# Designing a minibinder against a penicillinase repressor

The target is a penicillinase repressor from Eubacteriales, possibly just one domain of the protein. The binding site is a mostly helical surface, flanked by loops, that mixes hydrophobic and polar side chains. The binder has 76 residues in three helices. Every structure and binding effect described here is computed, and none is measured.

Target sequence: MNSYYGLSEIEYELMQLFWQSDKELFFAEIVRYCNEQKGHDWAQTTIHTYLSRLIQKNVLTSSRKGYKRSYKAKVSEDELSGIWANKFIETSYENSVTKFLVSFTKKTKLSKEEIDHLHQFLDEQLPNDDSSI

Starting binder: SPASNATPAERAEAQRIVRRIIRIIERMLRENPNPSPLEKARLRVMVDILIIIVERLDLDPALLTELDRLREEINQ

Predicted starting complex, target first:
């Protein structure tokens, strides 16, 4: 289940490392975080796969630093939240926020149940692409 | 706004809905000042969706100030 801006729980955990870091990180530092600090005991190939997925999702970037590769967040968590909110609106209503809100307001009673309706609606529209990794 | 086809009555209703959601979020944060990472992530996205709605429908700009404050509070 992708519950964090389109990221899995594992992907979100890894991005927290990069968002909290003051510097770019080398692969060995990332392996230490995952296996020593978080206690995951993952193979290095597994960690490399996660990093590659984050790069493919445009949330992480890498660059060559001599003979090693360093990694850093490409976007902040706030930026990612905004990107995901835009994607949610565009995917759900094809650039017609006006039609969405007008349709929503015409069909709903704004009562004590509004929280449940809004939560259910947003949960149904947010991508839920949860993977085993 | 030429991008909006909402009538003044529809905009007023949308503004009331957004205001109600803001008050709900404020209550949730008051009752649970330390939400889980998952709860925070969902609240951030909801606030950002509301910001987009307020901007696209040209609703009361004071709502943007309230939403920005909520975003800052969630990020703490």
């Amino acid at each position: 289940m992708n519950s964090y801006y389109g990221l899995s729980e594992i992907e979100y955990e890894l991005m927290q490392l990069f968002w909290q870091s003051d510097k770019e990180l080398f692969f060995a530092e990332i392996v230490r975080y995952c296996n020593e600090q978080k206690g995951h005991d993952w193979a290095q190939t597994t960690i490399h796969t996660y990093l590659s997925r984050l790069i493919q999702k445009n949330v992480l970037t890498s660059s060559r630093k001599g003979y090693k590769r360093s990694y850093k967040a490409k976007v902040s968590e706030d930026e990612l939240s905004g990107i995901w909110a835009n994607k949610f609106i565009e995917t759900s209503y094809e650039n017609s926020v006006t039609k969405f809100l007008v349709s929503f307001t015409k069909k709903t009673k704004l009562s004590k149940e509004e929280i449940d309706h809004l939560h259910q609606f947003l949960d149904e529209q947010l991508p839920n692409d949860d993977s085993s990794i | 706004s030429p991008a909006s086809n909402a009538t003044p009555a529809e905009r007023a209703e949308a503004q009331r809905i957004v205001r109600r959601i803001i008050r709900i979020i404020e209550r949730m944060l008051r009752e649970n000042p330390n939400p889980s990472p998952l709860e925070k992530a969902r609240l951030r996205v909801m606030v950002d969706i509301l910001i987009i709605i307020v901007e696209r429908l040209d609703l009361d700009p004071a709502l943007l100030t309230e939403l920005d404050r909520l975003r800052e509070e969630i990020n703490q």

In the starting model, binder helix 2 makes most of the contacts, running from target S3 and Y4 past target A85 to target V97. Helices 1 and 3 touch the site on either side. Each step mutates the best design so far and is compared with it.

## Step 1: A6P and R20L

Against the target, the A6P and R20L form is predicted to perform on a par with the starting design. Binder A6, in a loop, only grazes target T98, and proline makes no lasting contact. On helix 1, L20 trades the arginine's faint touch on target L110 for packing against target F121. However, the pose shifts, costing binder I17 its contact with target T105 and binder R42 its salt bridge to target D123. Gains and losses may cancel, and neither mutation is kept.

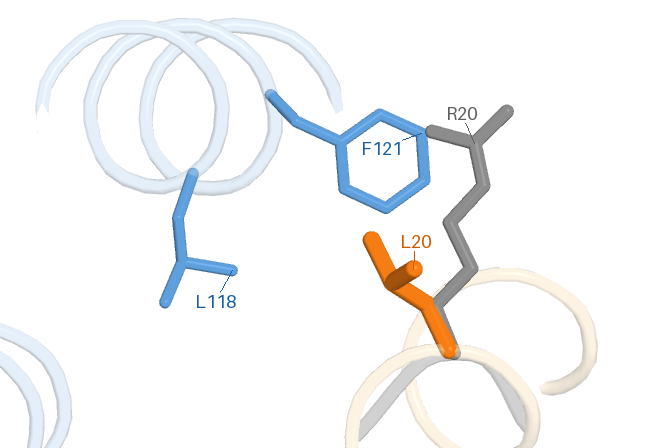
R20L near target L118 and F121, with the old binder overlaid on the new pose; the old side chain is gray, the new one orange and target residues blue. Here and below, any dashes link polar atoms that lie close in one sampled model; some don't hold up in repeat predictions, and the text doesn't count them.

## Step 2: R56Y

Evaluated alone, R56Y is predicted to bind more weakly than the starting design. Binder R56, late in helix 2, rests against target V97. The variant has no reliable placement, so the tyrosine's contacts are unknown. A rigid ring may fit here less readily than a flexible, charged chain. R56 stays.

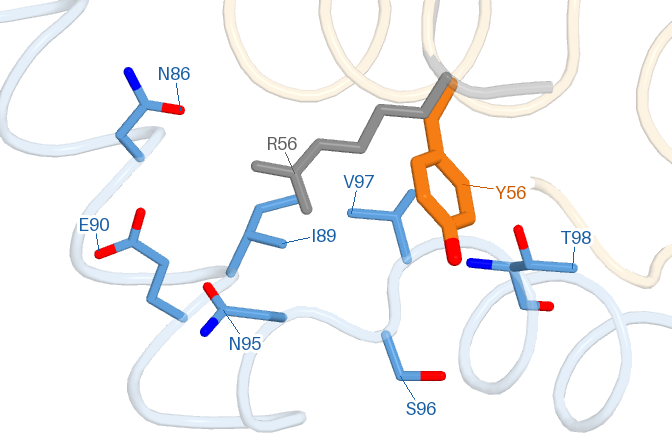
R56Y, overlaid on the earlier pose, near target N86, N95 and V97.

## Step 3: L38F, R44I, R56Y and L57T

With L38F, R44I, R56Y and L57T, all in helix 2, the binder's predicted hold is weaker. Originally, binder L38 lies against target S3 and Y4, and binder L57 brushes target T98 and L101. Binder R44 hydrogen-bonds to target Y5 and forms a salt bridge with target E77, neither of which isoleucine's side chain can do. No dependable pose emerges, and R56Y is already unfavorable alone, so the other mutations cannot be judged. All are dropped.

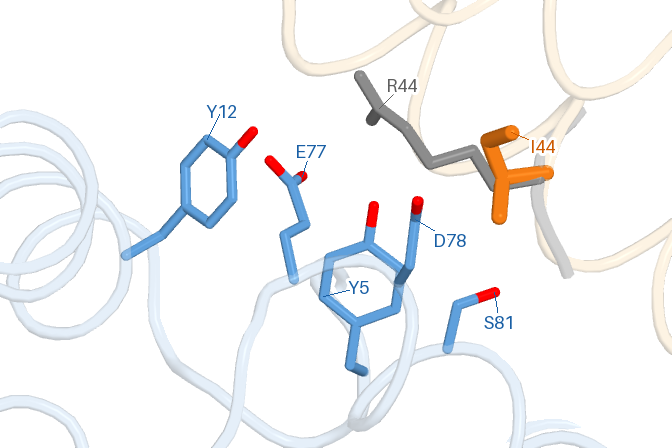
R44I, overlaid on the earlier pose, near target Y5, E77 and S81.

## Step 4: E10Q and R44N

E10Q with R44N renders the binder less sticky toward the target in the prediction. Binder E10, on helix 1, has no stable target contact, which makes position 44 the likelier cause. Asparagine is polar but short and neutral, so it cannot replace the salt bridge to target E77. The variant's placement is too uncertain to confirm this, and the starting design stands.

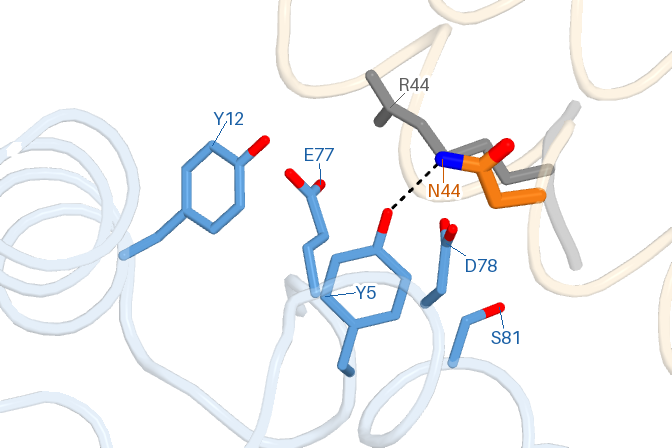
R44N near target Y5, E77 and S81.

## Step 5: R27Q, P37L, E39R and M46F

With R27Q, P37L, E39R and M46F, the modelled complex seems more tightly bound. In mid-helix 2, binder M46 contacts only target L122, whereas F46 reaches target F104, L118, F121 and L122. A broad aromatic ring suits such a hydrophobic pocket.

Binder positions 27 and 39 also gain partners: Q27 meets target I115, and R39 hydrogen-bonds to target H119 and pairs with target D123. Binder L37, like the proline, hardly engages the target. F46 is a plausible contributor, but this step cannot divide the credit. All four are carried forward.

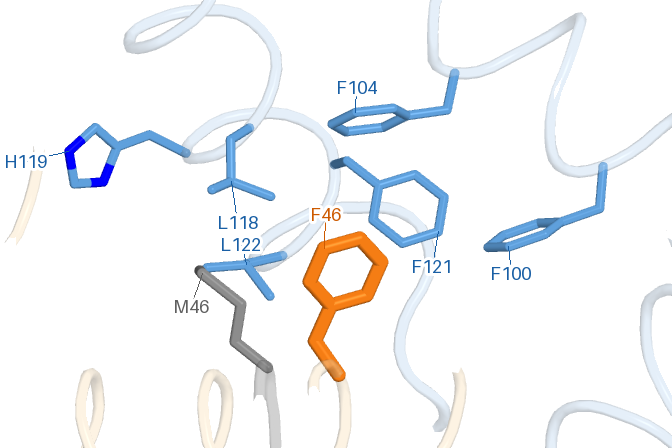
M46F among target F100, F104, L118, F121 and L122.

## Step 6: D48Q

The D48Q variant is expected to bind far more strongly than the best design so far. On helix 2, binder D48 hydrogen-bonds to target S81 and the backbone of target G82. Q48 lies against both and instead hydrogen-bonds to the backbone of target D78. Glutamine reaches farther and removes a negative charge near the acidic target E77 and D78, which probably helps. Binder R56 also gains contacts with target N86 and V97. This single mutation owns the improvement and is kept.

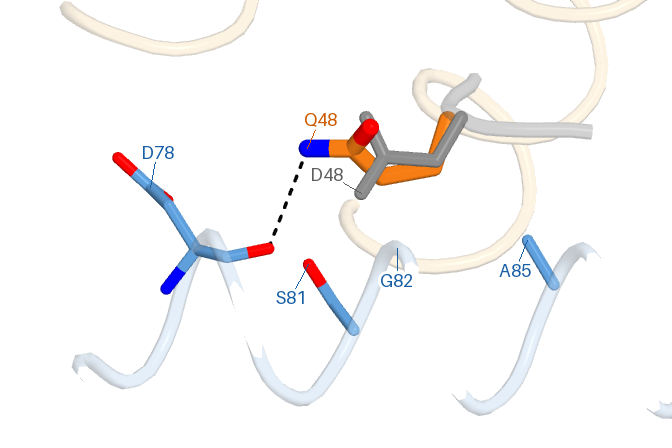
D48Q near target D78, S81 and G82.

## Step 7: Q27M and R44L

Against the target, the Q27M and R44L form is predicted to perform far worse than the best design so far. Binder M27 sits more fully against target I115 than glutamine does. Binder L44 still touches target E77 but loses the salt bridge and the hydrogen bond to target Y5. New bonds from binder K40 to target Q16 and E77 apparently do not compensate. Isoleucine, asparagine and leucine at position 44 all accompany losses, which implicates the missing arginine, although none is tested alone. Both mutations are discarded.

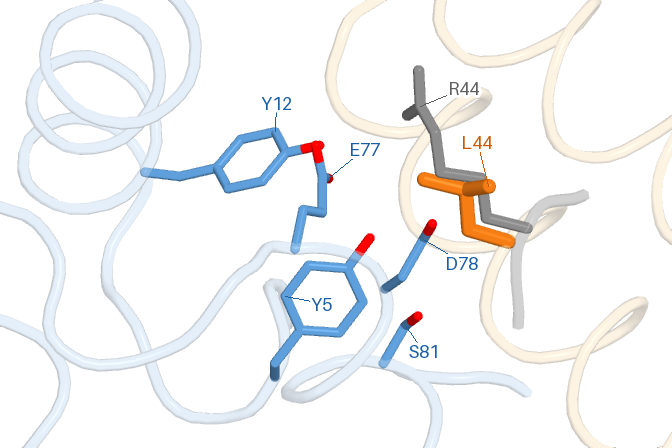
R44L near target Y5, E77 and D78.

## Step 8: L37F and R56V

Evaluated together, L37F and R56V give much weaker predicted binding than the best design so far. Either residue at binder position 37 merely skims target Y4, Y12 and Q16. Binder R56, however, now hydrogen-bonds to target N86 and N95 while leaning on target V97. Valine retains only a trace of the V97 contact. Together with step 2, this suggests that the position needs arginine's reach and hydrogen-bond donors. Neither mutation is kept.

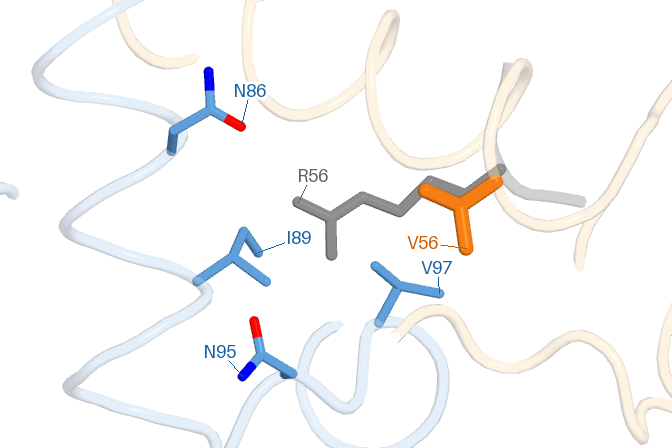
R56V near target N86, N95 and V97.

## Step 9: R42N and I53K

In the R42N and I53K variant, the binder's modelled hold is far weaker. Both positions lie in helix 2. Binder N42 gives up the salt bridge to target D123 and only grazes target S3. Binder I53 nestles among target V97, F100 and L101, whereas K53 finds no steady partner, probably because burying a charge there is costly. The pose also shifts. Either mutation could explain the loss, and both are rejected.

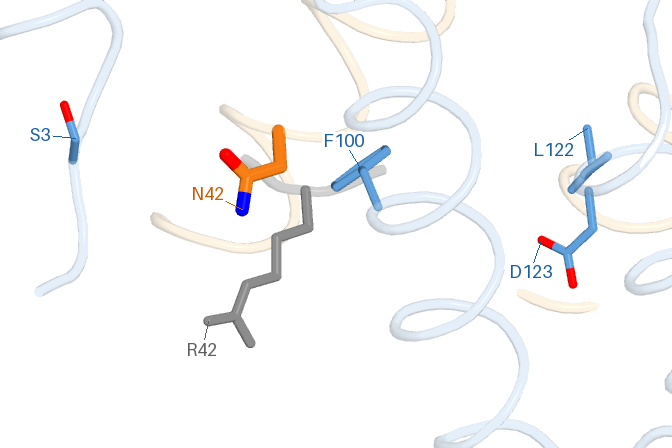
R42N near target S3, L122 and D123.

## Step 10: A3D and Q27R

A3D with Q27R is predicted to make the binder stickier toward the target. Binder A3, in the N-terminal loop, has no lasting contact. D3 hydrogen-bonds to target S96 and T98 and to the backbone of target V97 and T98. A short carboxylate is well suited to accepting bonds from hydroxyls and backbone amides where a helix begins. Restoring binder R27 leaves the faint contact with target I115 unchanged, so D3 is the likelier source of the gain. Both are carried forward, although binder Q48 loses its bond to target D78.

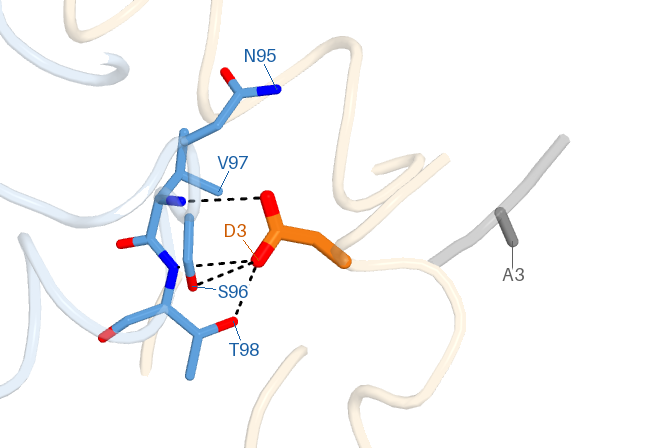
A3D near target S96, V97 and T98, with the old binder overlaid on the new pose.

## Step 11: R39E

With R39E, the modelled complex seems about as tightly bound as the best design so far. Binder R39 hydrogen-bonds to target H119 and rests against it, while glutamate makes no persistent contact. That interaction evidently adds little here, which makes E39R a less likely explanation for step 5. R39 is retained.

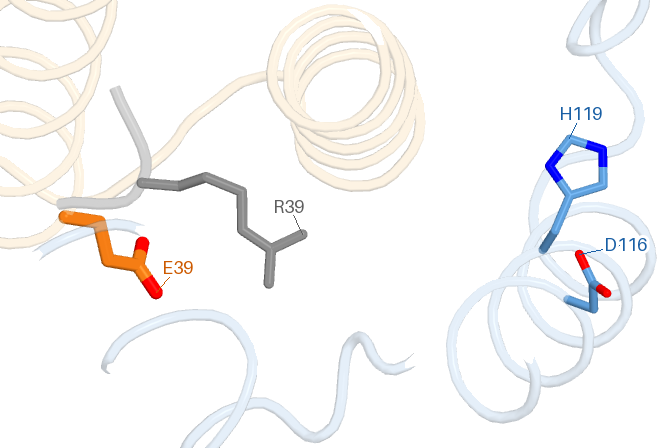
R39E near target D116 and H119.

## Step 12: A14L and V45T

The A14L and V45T variant is expected to bind more weakly than the best design so far. On helix 1, binder L14 turns a marginal contact with target L101 into a firm one. On helix 2, binder V45 touches target Y5, S81, A85 and L126, but T45 keeps only the last two. A hydroxyl may be unwelcome in this largely nonpolar spot, or the leucine may crowd the interface. The pair is not kept.

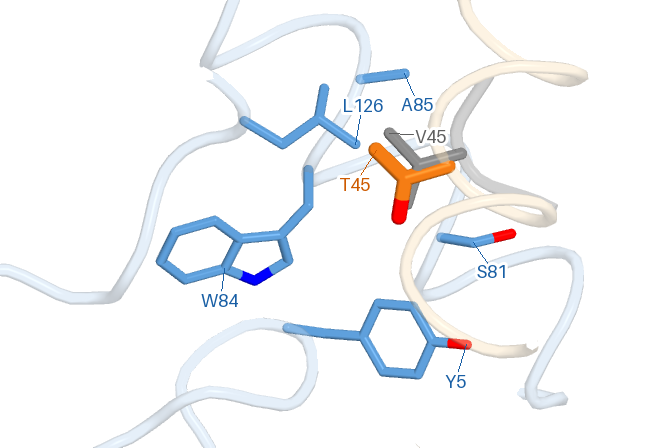
V45T among target Y5, S81, A85 and L126.

## Step 13: D3F

Against the target, the D3F form is predicted to perform far worse than the best design so far. Binder F3 settles against target I89 and V97 but forfeits the aspartate's hydrogen bonds to target S96, V97 and T98. Binder F46 also loses target F104, and binder I49 loses target F100. This isolated change shows that position 3 matters, and suggests that hydrophobic contact cannot replace its polar network. D3 stays.

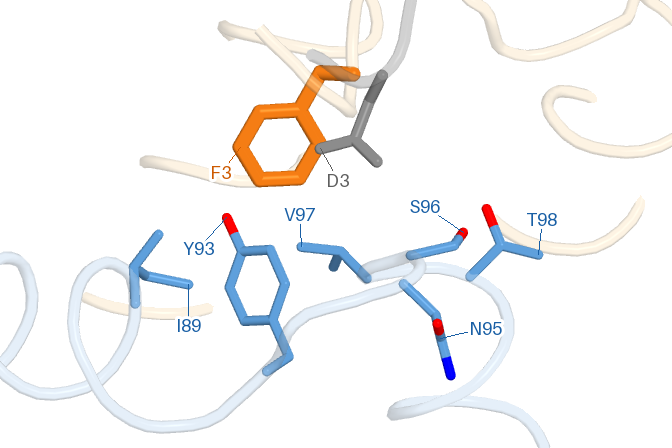
D3F near target I89, S96, V97 and T98.

## Step 14: V45A

Evaluated alone, V45A is predicted to bind about as strongly as the best design so far. Binder A45 keeps target Y5 and picks up target W84 while losing target S81, A85 and L126. Binder Q48 regains its bond to the backbone of target D78, perhaps compensating. Valine's bulk seems dispensable, so lost packing alone is an unlikely explanation for step 12. V45 remains.

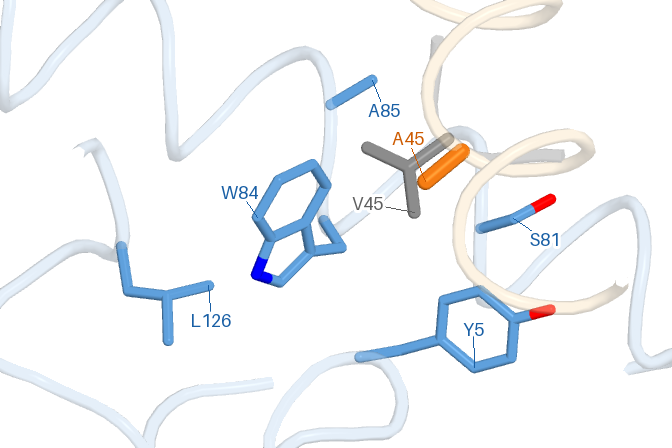
V45A among target Y5, W84, A85 and L126.

## Step 15: D3S and A41V

With D3S and A41V, the binder's predicted hold is weaker. Serine at binder position 3 only brushes target N95, S96 and V97, without the aspartate's hydrogen bonds. On helix 2, binder V41 adds target Y12 to alanine's contacts with target Y4 and Y5. The result fits step 13 and suggests that being small and polar is insufficient at position 3, though A41V may contribute. Neither is kept.

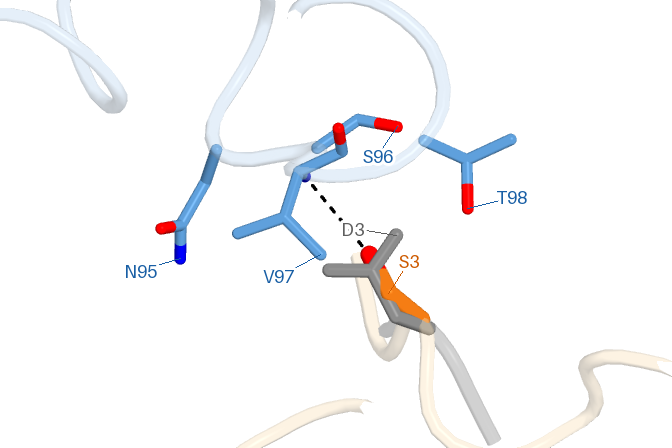
D3S near target N95, S96, V97 and T98.

## Step 16: I49R

I49R renders the binder much less sticky toward the target in the prediction. Binder I49, central in helix 2, fits against target A85, F88 and F100. The variant cannot be placed with confidence. Presumably this hydrophobic patch has neither room for arginine nor a partner for its charge. I49 stays.

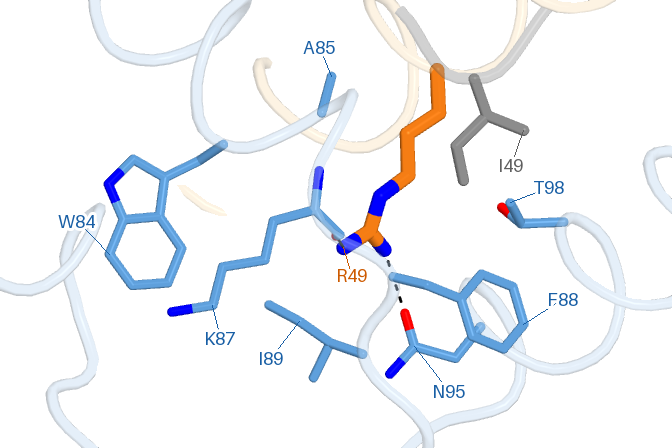
I49R near target A85, F88 and I89.

## Step 17: L37P, L38G, L57F and R71E

With L37P, L38G, L57F and R71E, the modelled complex seems far more loosely bound. Binder L37 contributes little contact, but glycine removes binder L38's side chain from target S3 and Y4 and may destabilize helix 2. Phenylalanine could crowd binder L57's place against target V97. On helix 3, R71E replaces a salt bridge to target D78 with likely repulsion. With no trustworthy pose, these remain possibilities, and all four are dropped.

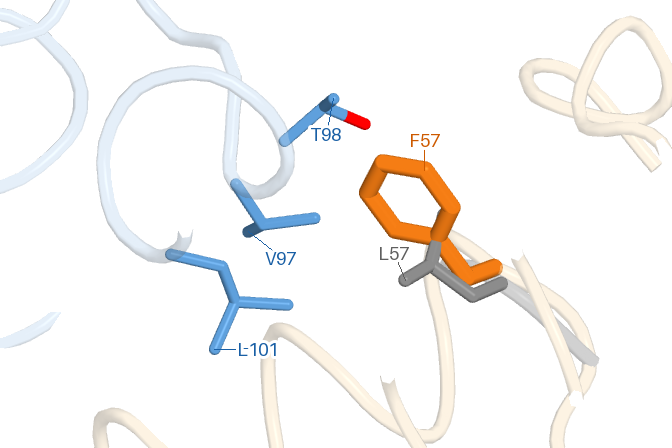
L57F, overlaid on the earlier pose, near target V97, T98 and L101.

## The resulting design

The best design overall comes from step 10 and differs from the start by A3D, P37L, E39R, M46F and D48Q. It is predicted to bind far better than the starting binder, with a confidently modelled interface.

Final binder: SPDSNATPAERAEAQRIVRRIIRIIERMLRENPNPSLLRKARLRVFVQILIIIVERLDLDPALLTELDRLREEINQ

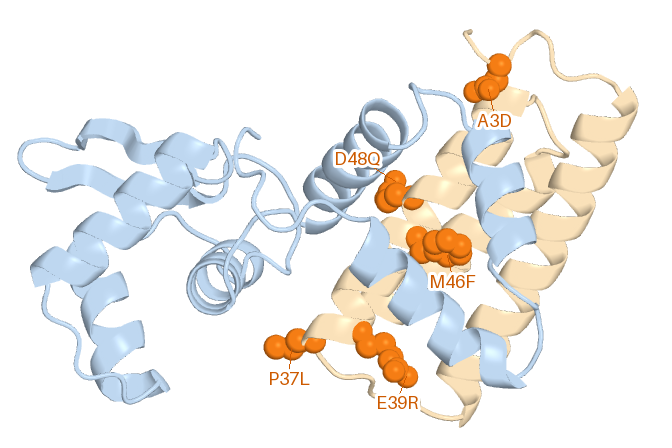
The complete complex, with the target pale blue, the binder pale orange and side chains that differ from the start as orange spheres.

## What this target wants from a binder

The predictions favor a hydrophobic core on binder helix 2. F46 fills the pocket around target F104, L118 and L122, while I49 and I53 cover target F88, V97, F100 and L101. Binder position 45 accepts either valine or alanine.

Around that core, they favor specific polar residues. The clearest cases are glutamine over aspartate at binder position 48, beside target S81 and G82, and aspartate at binder position 3, facing target S96 through T98. Arginine is preferred at binder position 56, reaching target N86 and N95. Binder R44, and more tentatively R42 and R71, appear worth keeping opposite target E77, D123 and D78, respectively, although that evidence comes from combined mutations. Binder position 39 tolerates either charge.

The predictions argue against putting charges in the core, returning an acid to binder position 48, or trading the polar contacts at binder positions 3, 44 and 56 for hydrophobic ones.